# Shaping a minibinder against YhbY

YhbY is a small bacterial RNA-binding protein. The site considered here spans two of its helices and the neighbouring loops, where hydrophobic side chains lie among charged ones, most of them acidic.

Target sequence: MLNGKKRSYLKSLANGIKSTNQIGKDGISKEFLDQLDDQLRAREIVKVTILDNCGIDAKEAANHVCEAIRAEFVQAIGNKFTIYKRNNEKPVIVFPGHEQAKAKDKRTPVSKRLSKKEVNELIAKSKKRPSKKK

Starting minibinder, 71 residues: QSRAAIAKNLLRFYFGHFQYMLSKGKKREAAIRELRRNFSRRINSPKYKEIFSPEERRRLLKELEEEAKKS

Folding the sequences together gives this model.
Amino acid sequence: MLNGKKRSYLKSLANGIKSTNQIGKDGISKEFLDQLDDQLRAREIVKVTILDNCGIDAKEAANHVCEAIRAEFVQAIGNKFTIYKRNNEKPVIVFPGHEQAKAKDKRTPVSKRLSKKEVNELIAKSKKRPSKKK
Amino acid sequence: QSRAAIAKNLLRFYFGHFQYMLSKGKKREAAIRELRRNFSRRINSPKYKEIFSPEERRRLLKELEEEAKKS
Repeated sequence: MLNGKKRSYLKSLANGIKSTNQIGKDGISKEFLDQLDDQLRAREIVKVTILDNCGIDAKEAANHVCEAIRAEFVQAIGNKFTIYKRNNEKPVIVFPGHEQAKAKDKRTPVSKRLSKKEVNELIAKSKKRPSKKK
Repeated sequence: QSRAAIAKNLLRFYFGHFQYMLSKGKKREAAIRELRRNFSRRINSPKYKEIFSPEERRRLLKELEEEAKKS
């Protein structure tokens, strides 16, 4: 569950990532939801764009998606929304003030403790381009 | 955005969620009950009451259910 400090940190990360997913006239298919859930497992945070032809606002679409794949809402700005899903087995995002909790996972080498900037780069580098509306 | 486009996109969103529930192993009858509950709540909210008449809202729900039962 996200508290206000965690949500605020995730919003700052979201501002630095590009949308990797689009909801268009094909709507929200099971393939889209499966792919989105897989991305959340890998990155814990994803940004989705809602194309203008959908007729559904970003917050309502985000709530629908979060219910379907059990993700948590982060923010909706304009035609984009961001969601978060913790991966308890392989956490990626380290919240400020909780860095020791990630460090107790000693399988991660010391050189892999990531700053906010490095997390943003990992999220951006591992994004996949979904099908674009043409 | 036309009312027809809004209705089409709502039905697509909810049908996609329905198919997702089935793919995760939810039983069809339970998925249809959840779908009906969620769609009814959304389509009868104040936002959509301003867009759709009572008859249109009932028709959209029936259309969604019929599509779910066919698939």

Every structure and every shift in binding described here comes from computation, not experiment. The starting design cannot be placed reliably on the target. Each round mutates the incumbent, the best design so far, and is judged against it. Mutations carry forward only when their variant becomes the incumbent.

## Helix 1 and the contacts around target E60

Round 1 makes N9->R + Y14->F in the binder's first helix, where neither original residue has dependable contacts. The pair is predicted to be advantageous and gives a new incumbent. R9 lies against target D52 and C54, forming a salt bridge with the former and a hydrogen bond to the latter's backbone, while F14 rests on target H64. A long, positive side chain plausibly suits this acidic loop, though either mutation could be responsible.

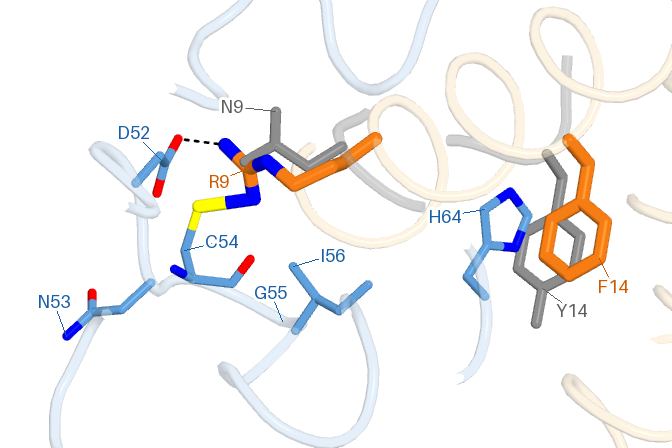
N9->R + Y14->F beside target D52, C54 and H64, with old side chains gray, new ones orange and target residues blue. These views use one predicted model apiece and draw its polar contacts as dashes; the text follows the consensus of the predictions, so the two can differ.

Round 2 tries S23->Q further along helix 1, where serine sits against target K30. The prediction is that this is severely damaging. The binder no longer adopts a reliable pose, leaving no new contacts to inspect. The position may favor a short side chain.

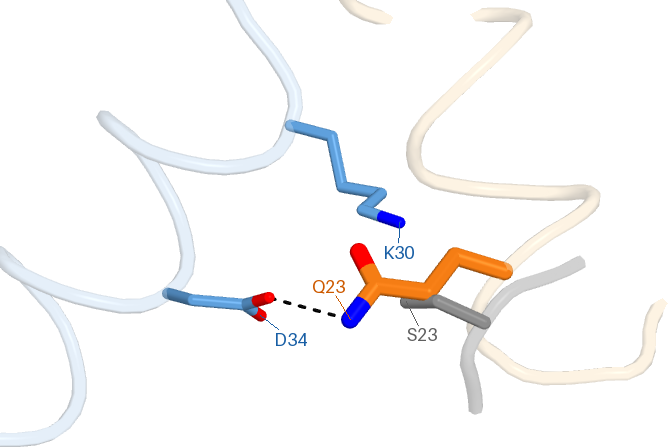
S23->Q beside target K30 and D34.

Round 3 combines S23->T + Y48->V. S23 meets target K30, while Y48, in helix 3, leans on target E60 and hydrogen bonds to it and to the backbone of target G55. Together they are predicted to be severely damaging, and the placement becomes uncertain. Valine cannot make tyrosine's hydrogen bonds, and both new side chains branch close to the backbone, which helices tend to dislike.

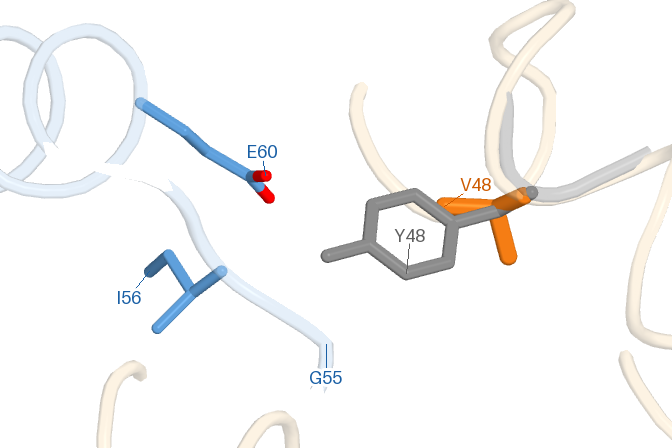
Y48->V near target G55, I56 and E60, with the variant laid onto the earlier design's pose.

Round 4 makes R9->L + F13->Y + F14->W in helix 1. R9 engages target D52 and C54, F13 covers target G27, I28, I56 and H64, and F14 also touches H64. This set is predicted to be damaging. L9 contacts target C54 and I56, the larger rings keep their predecessors' partners, and binder H17 reaches target E67. The cost could lie in arginine's lost polar bonds or in the added aromatic bulk.

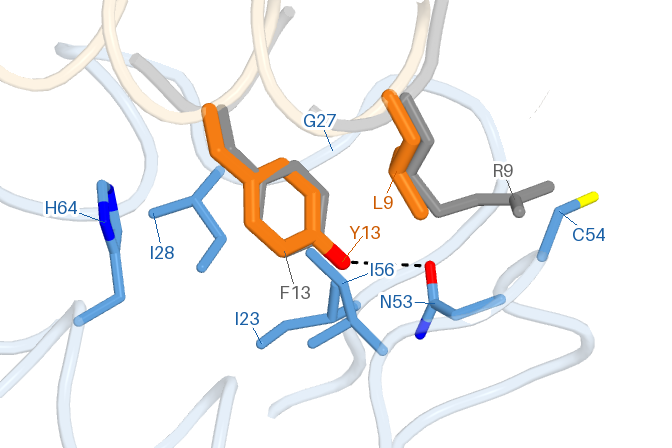
R9->L + F13->Y among target G27, I28, C54, I56 and H64.

Round 5 tests R42->Q + K47->L, in helices 2 and 3. Both original residues form salt bridges with target E60; R42 also hydrogen bonds to target H64, and K47 to the backbone of target G55. The predicted effect is severely damaging, and no dependable binding geometry remains. Removing two positive partners of the same glutamate probably loosens an anchor.

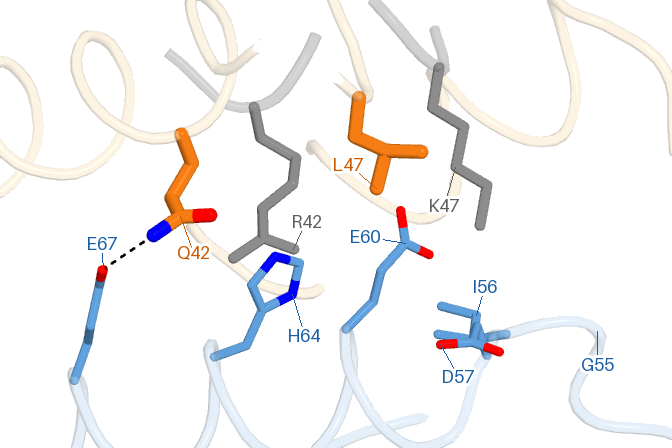
R42->Q + K47->L around target G55, E60 and H64.

## Facing the target helix that carries H64 and E67

Round 6 introduces N38->H in helix 2, where asparagine only grazes target E67. This single mutation is predicted to be strongly advantageous and joins the incumbent. H38 now rests against E67. Its flat ring probably offers the glutamate more surface while staying polar enough for a charged neighbour.

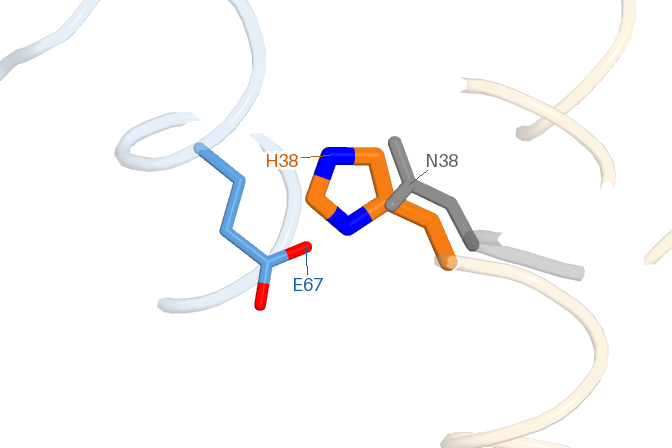
N38->H next to target E67.

Round 7 makes F13->M + F14->Y + Q19->E in helix 1. In the current model, F13 touches target I23, G27, I28, C54, I56, A61 and H64, F14 meets H64, and Q19 brushes target K30. The trio is predicted to be advantageous, and all three carry forward.

M13 nestles against target I28, I56 and H64, its backbone hydrogen bonding to H64. The restored Y14 keeps that histidine contact and E19 settles against target K30, although binder R42 loses its hydrogen bond to H64. Flexible methionine may fit the hydrophobic patch more comfortably, or glutamate may complement the lysine. Evidently a design can improve while a central residue touches fewer neighbours.

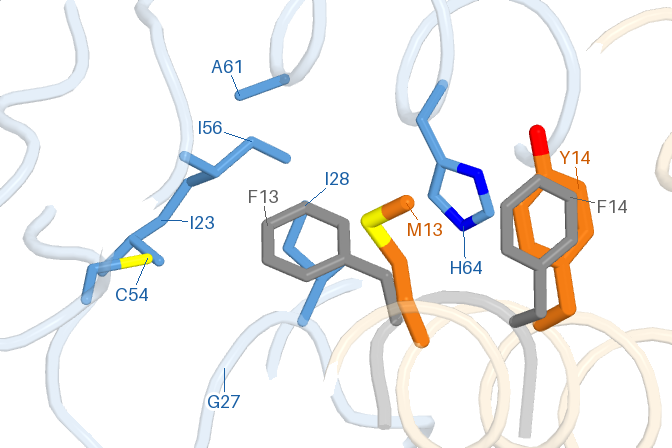
F13->M + F14->Y against target I28, I56 and H64.

Round 8 tries K26->M in the loop after helix 1, where lysine sits near the similarly charged target R70. It is predicted to be tolerated, with essentially no change, so the incumbent stays. M26 finds no lasting partner, and the repulsion it removes was probably minor.

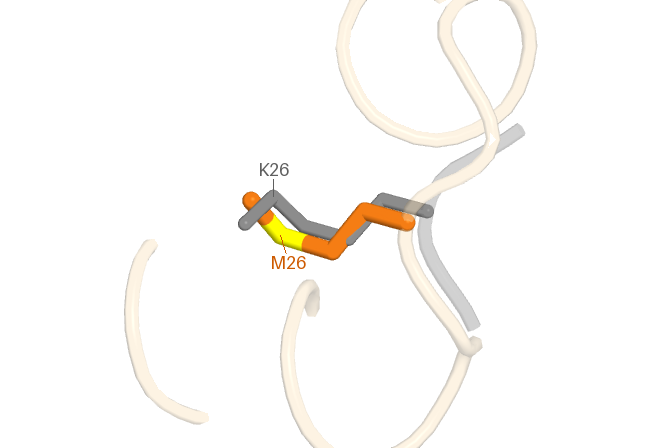
K26->M, with no target residue close enough to be drawn.

## Along helix 1, from the target loops to K30 and D34

Round 9 combines Q1->P + G16->S + M21->D. Q1, at the binder's tip, and M21, in helix 1, have no consistent target contacts, while G16 skims target I28, S29, K30 and L33. The combination is predicted to be damaging. S16 touches target S29 and hydrogen bonds to the I28 backbone, D21 grazes target A68, and P1 stays free. These contacts do not explain the loss, though crowding at 16 or aspartate's poor fit in helices might.

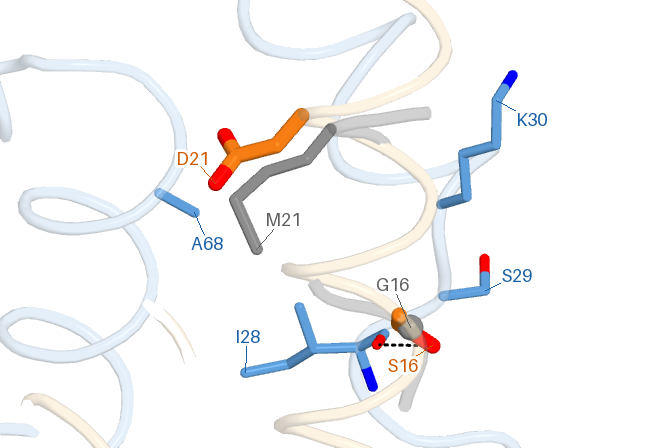
G16->S + M21->D near target I28, S29, K30 and A68.

Round 10 makes R9->M + E19->Y. R9 currently lies along target G55 and I56, hydrogen bonding to the G55 backbone, and E19 meets target K30. The pair is predicted to be tolerated but brings no gain, so it is set aside. M9 retains target I56 and Y19 retains K30. Packing by long side chains may therefore substitute for charge at these positions.

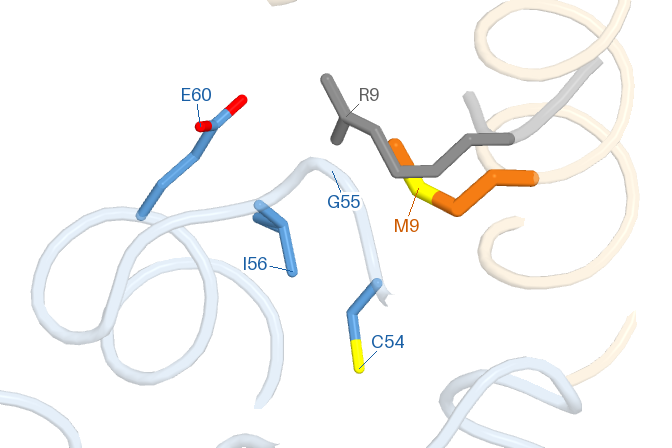
R9->M beside target C54, G55 and I56.

Round 11 tests S23->R + K24->R at the end of helix 1. S23 lightly touches target K30 and D34, and K24 forms a salt bridge with D34. In prediction, the double mutation is damaging. R23 makes salt bridges with target E31 and D34 but presses against positive K30, while R24 pairs with target D37 instead of D34. Repulsion or bulk may outweigh the new bridges, consistent with the other enlargements of S23.

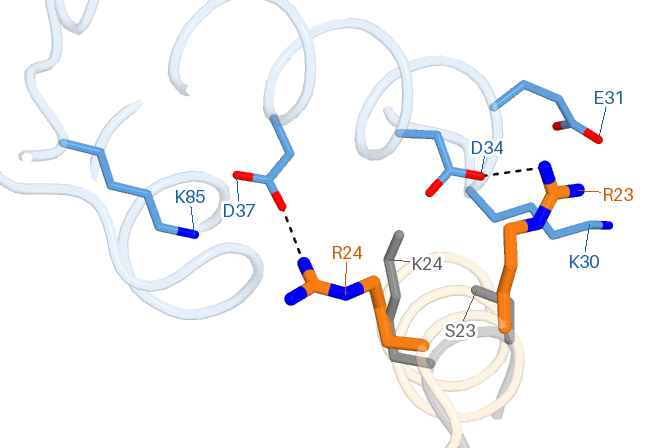
S23->R + K24->R among target K30, E31, D34 and D37.

## The partners of target E60 and E67

Round 12 makes K47->S + Y48->F in helix 3. Both original residues hold target E60, K47 through a salt bridge and Y48 through packing and a hydrogen bond. The result is predicted to be damaging. Neither replacement keeps a stable contact, and binder R41 loses its salt bridge with target E67. An aromatic ring alone seems insufficient once the hydroxyl and the neighbouring charge are gone.

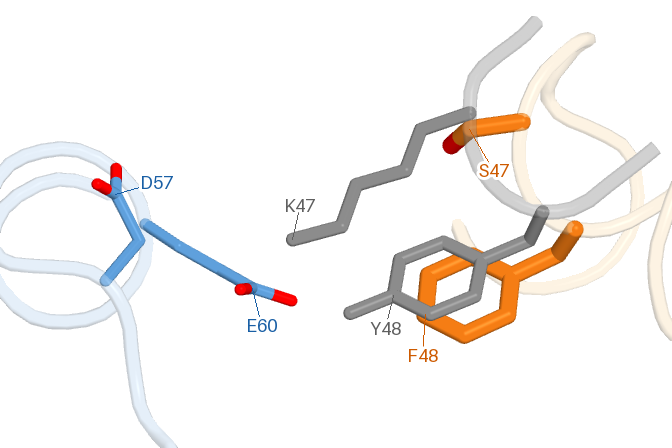
K47->S + Y48->F near target D57 and E60.

Round 13 pairs L10->V + H38->L. L10, in helix 1, just reaches target E60, while H38 rests on target E67 and hydrogen bonds to it. The mutations are predicted to be tolerated, leaving binding about level and the incumbent in place. V10 loses touch, L38 only brushes E67, and binder K26 no longer sits near target R70. That relief might offset the weaker contact, or histidine's earlier benefit may partly reflect replacing asparagine, a poor helix former.

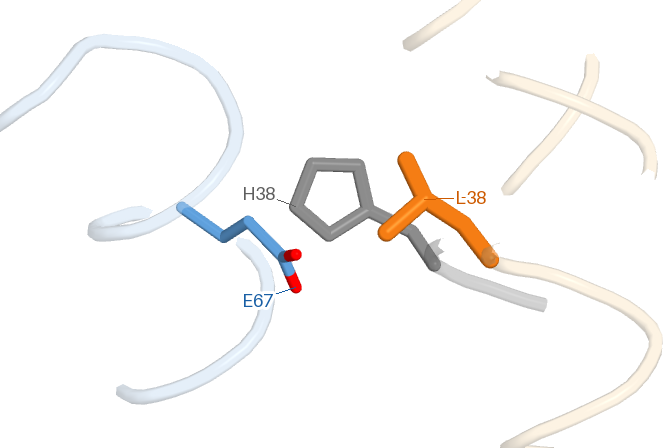
H38->L next to target E67.

Round 14 tries R9->K + R42->L. R9 contacts target G55 and I56, and R42 lies against target E60 in a salt bridge. This pairing is predicted to be damaging. K9 hydrogen bonds to the target C54 backbone without arginine's packing, L42 has no persistent partner, and binder H17 gains contact with target H64. The lost E60 bridge is a likely contributor, although lysine may share the blame.

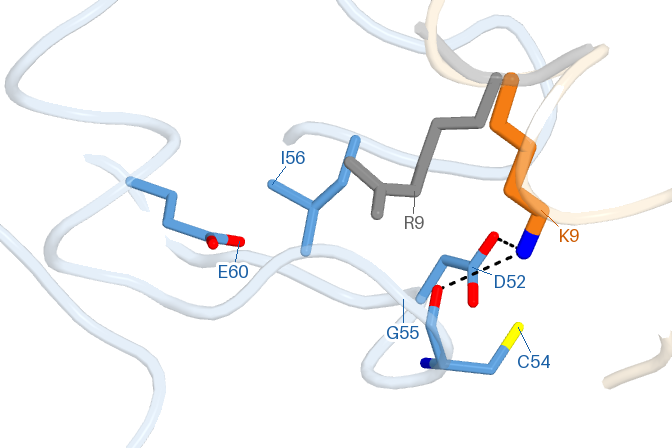
R9->K beside target D52, C54, G55 and I56.

## The patch around target D34 and D37

Round 15 makes Y20->M in helix 1. Tyrosine lies across target L33, D34 and I69 and hydrogen bonds to target D37. The swap is predicted to be tolerated, a neutral result that is not carried forward. M20 keeps only L33 and D34. Elsewhere, binder Q1 meets target C54, and binder R9 gains target G27 and a hydrogen bond to the D52 backbone, perhaps compensating.

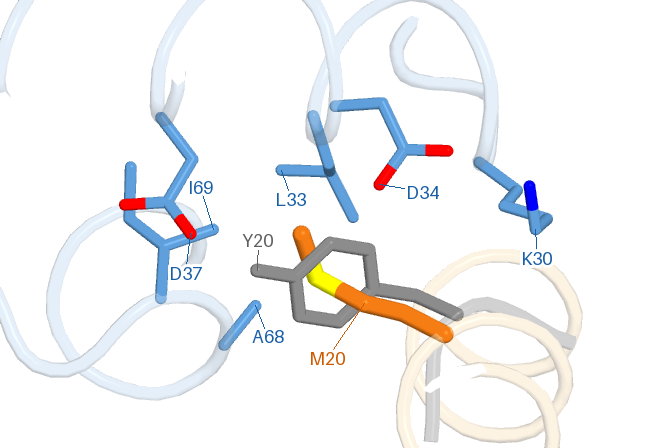
Y20->M over target L33, D34, D37 and I69.

Round 16 combines L10->A + K24->R + R41->I. L10 grazes target E60, K24 pairs with target D34, and R41, in helix 2, forms a salt bridge with target E67. The three together are predicted to be severely damaging. R24 bridges target D34 and D37 but approaches the target's own R41, and binder R9 gains target C54. A10 and I41 make no lasting contacts. The missing E67 bridge, the new repulsion and weaker internal packing from alanine are all possible causes.

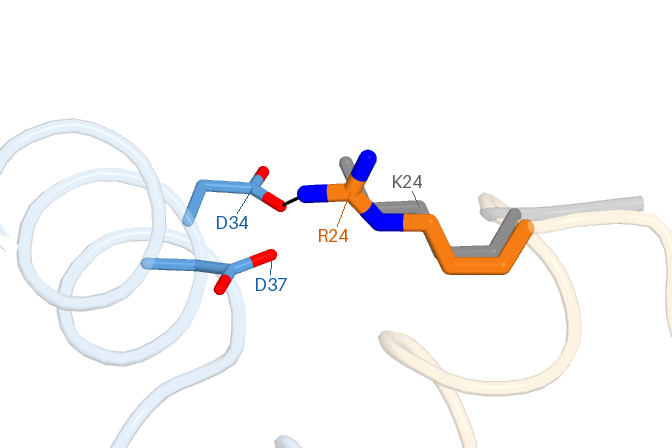
K24->R facing target D34 and D37.

Round 17 tests Q1->P + K24->R. Q1 has no regular partner, and K24 makes its salt bridge with target D34. This pair is predicted to be advantageous, and the variant becomes the incumbent. P1 rests on target C54, and R24 bridges both D34 and D37. Binder R9 adds contact with target G27 and hydrogen bonds to the backbones of target G24 and D52.

Arginine's broad charged group plausibly spans the two aspartates, while proline may steady the binder's tip. Each mutation appeared earlier in a losing combination, so a group's outcome is no verdict on its members.

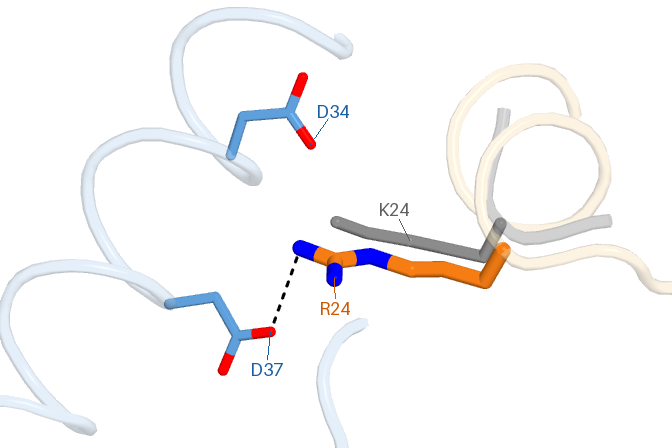
K24->R alongside target D34 and D37.

## The whole interface

The round 17 design is the best overall, with a confidently modelled interface and predicted binding far better than the start. It carries Q1->P + N9->R + F13->M + Q19->E + K24->R + N38->H, with position 14 back at its original tyrosine.

Final sequence: PSRAAIAKRLLRMYFGHFEYMLSRGKKREAAIRELRRHFSRRINSPKYKEIFSPEERRRLLKELEEEAKKS

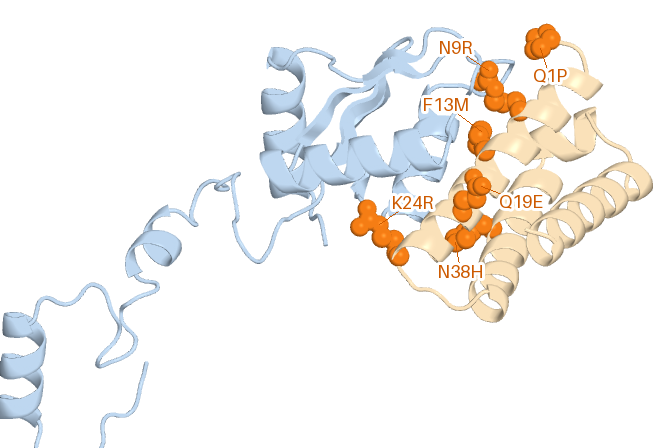
The final complex, with the target pale blue, the binder pale orange and side chains that differ from the start as orange spheres.

The predictions favor a binder that lays hydrophobic side chains along helix 1 and surrounds them with partners for YhbY's acidic residues. Binder M13 covers target I28, I56 and H64, binder Y14 adds to the H64 contact, and binder Y20 covers target L33 and I69, though methionine also serves at 20. Arginine at 9 suits the target's D52 loop, with methionine a possible alternative, and arginine at 24 can span target D34 and D37.

On helices 2 and 3, the models favor keeping binder R42, K47 and Y48 around target E60, and binder R41 and H38 beside target E67. Histidine in place of asparagine at 38 is the only gain traced to a single mutation, although leucine is tolerated there alongside L10->V. The predictions argue against enlarging binder S23 and against stripping charge or hydrogen bonding from the partners of target E60, since every variant that does either fares worse.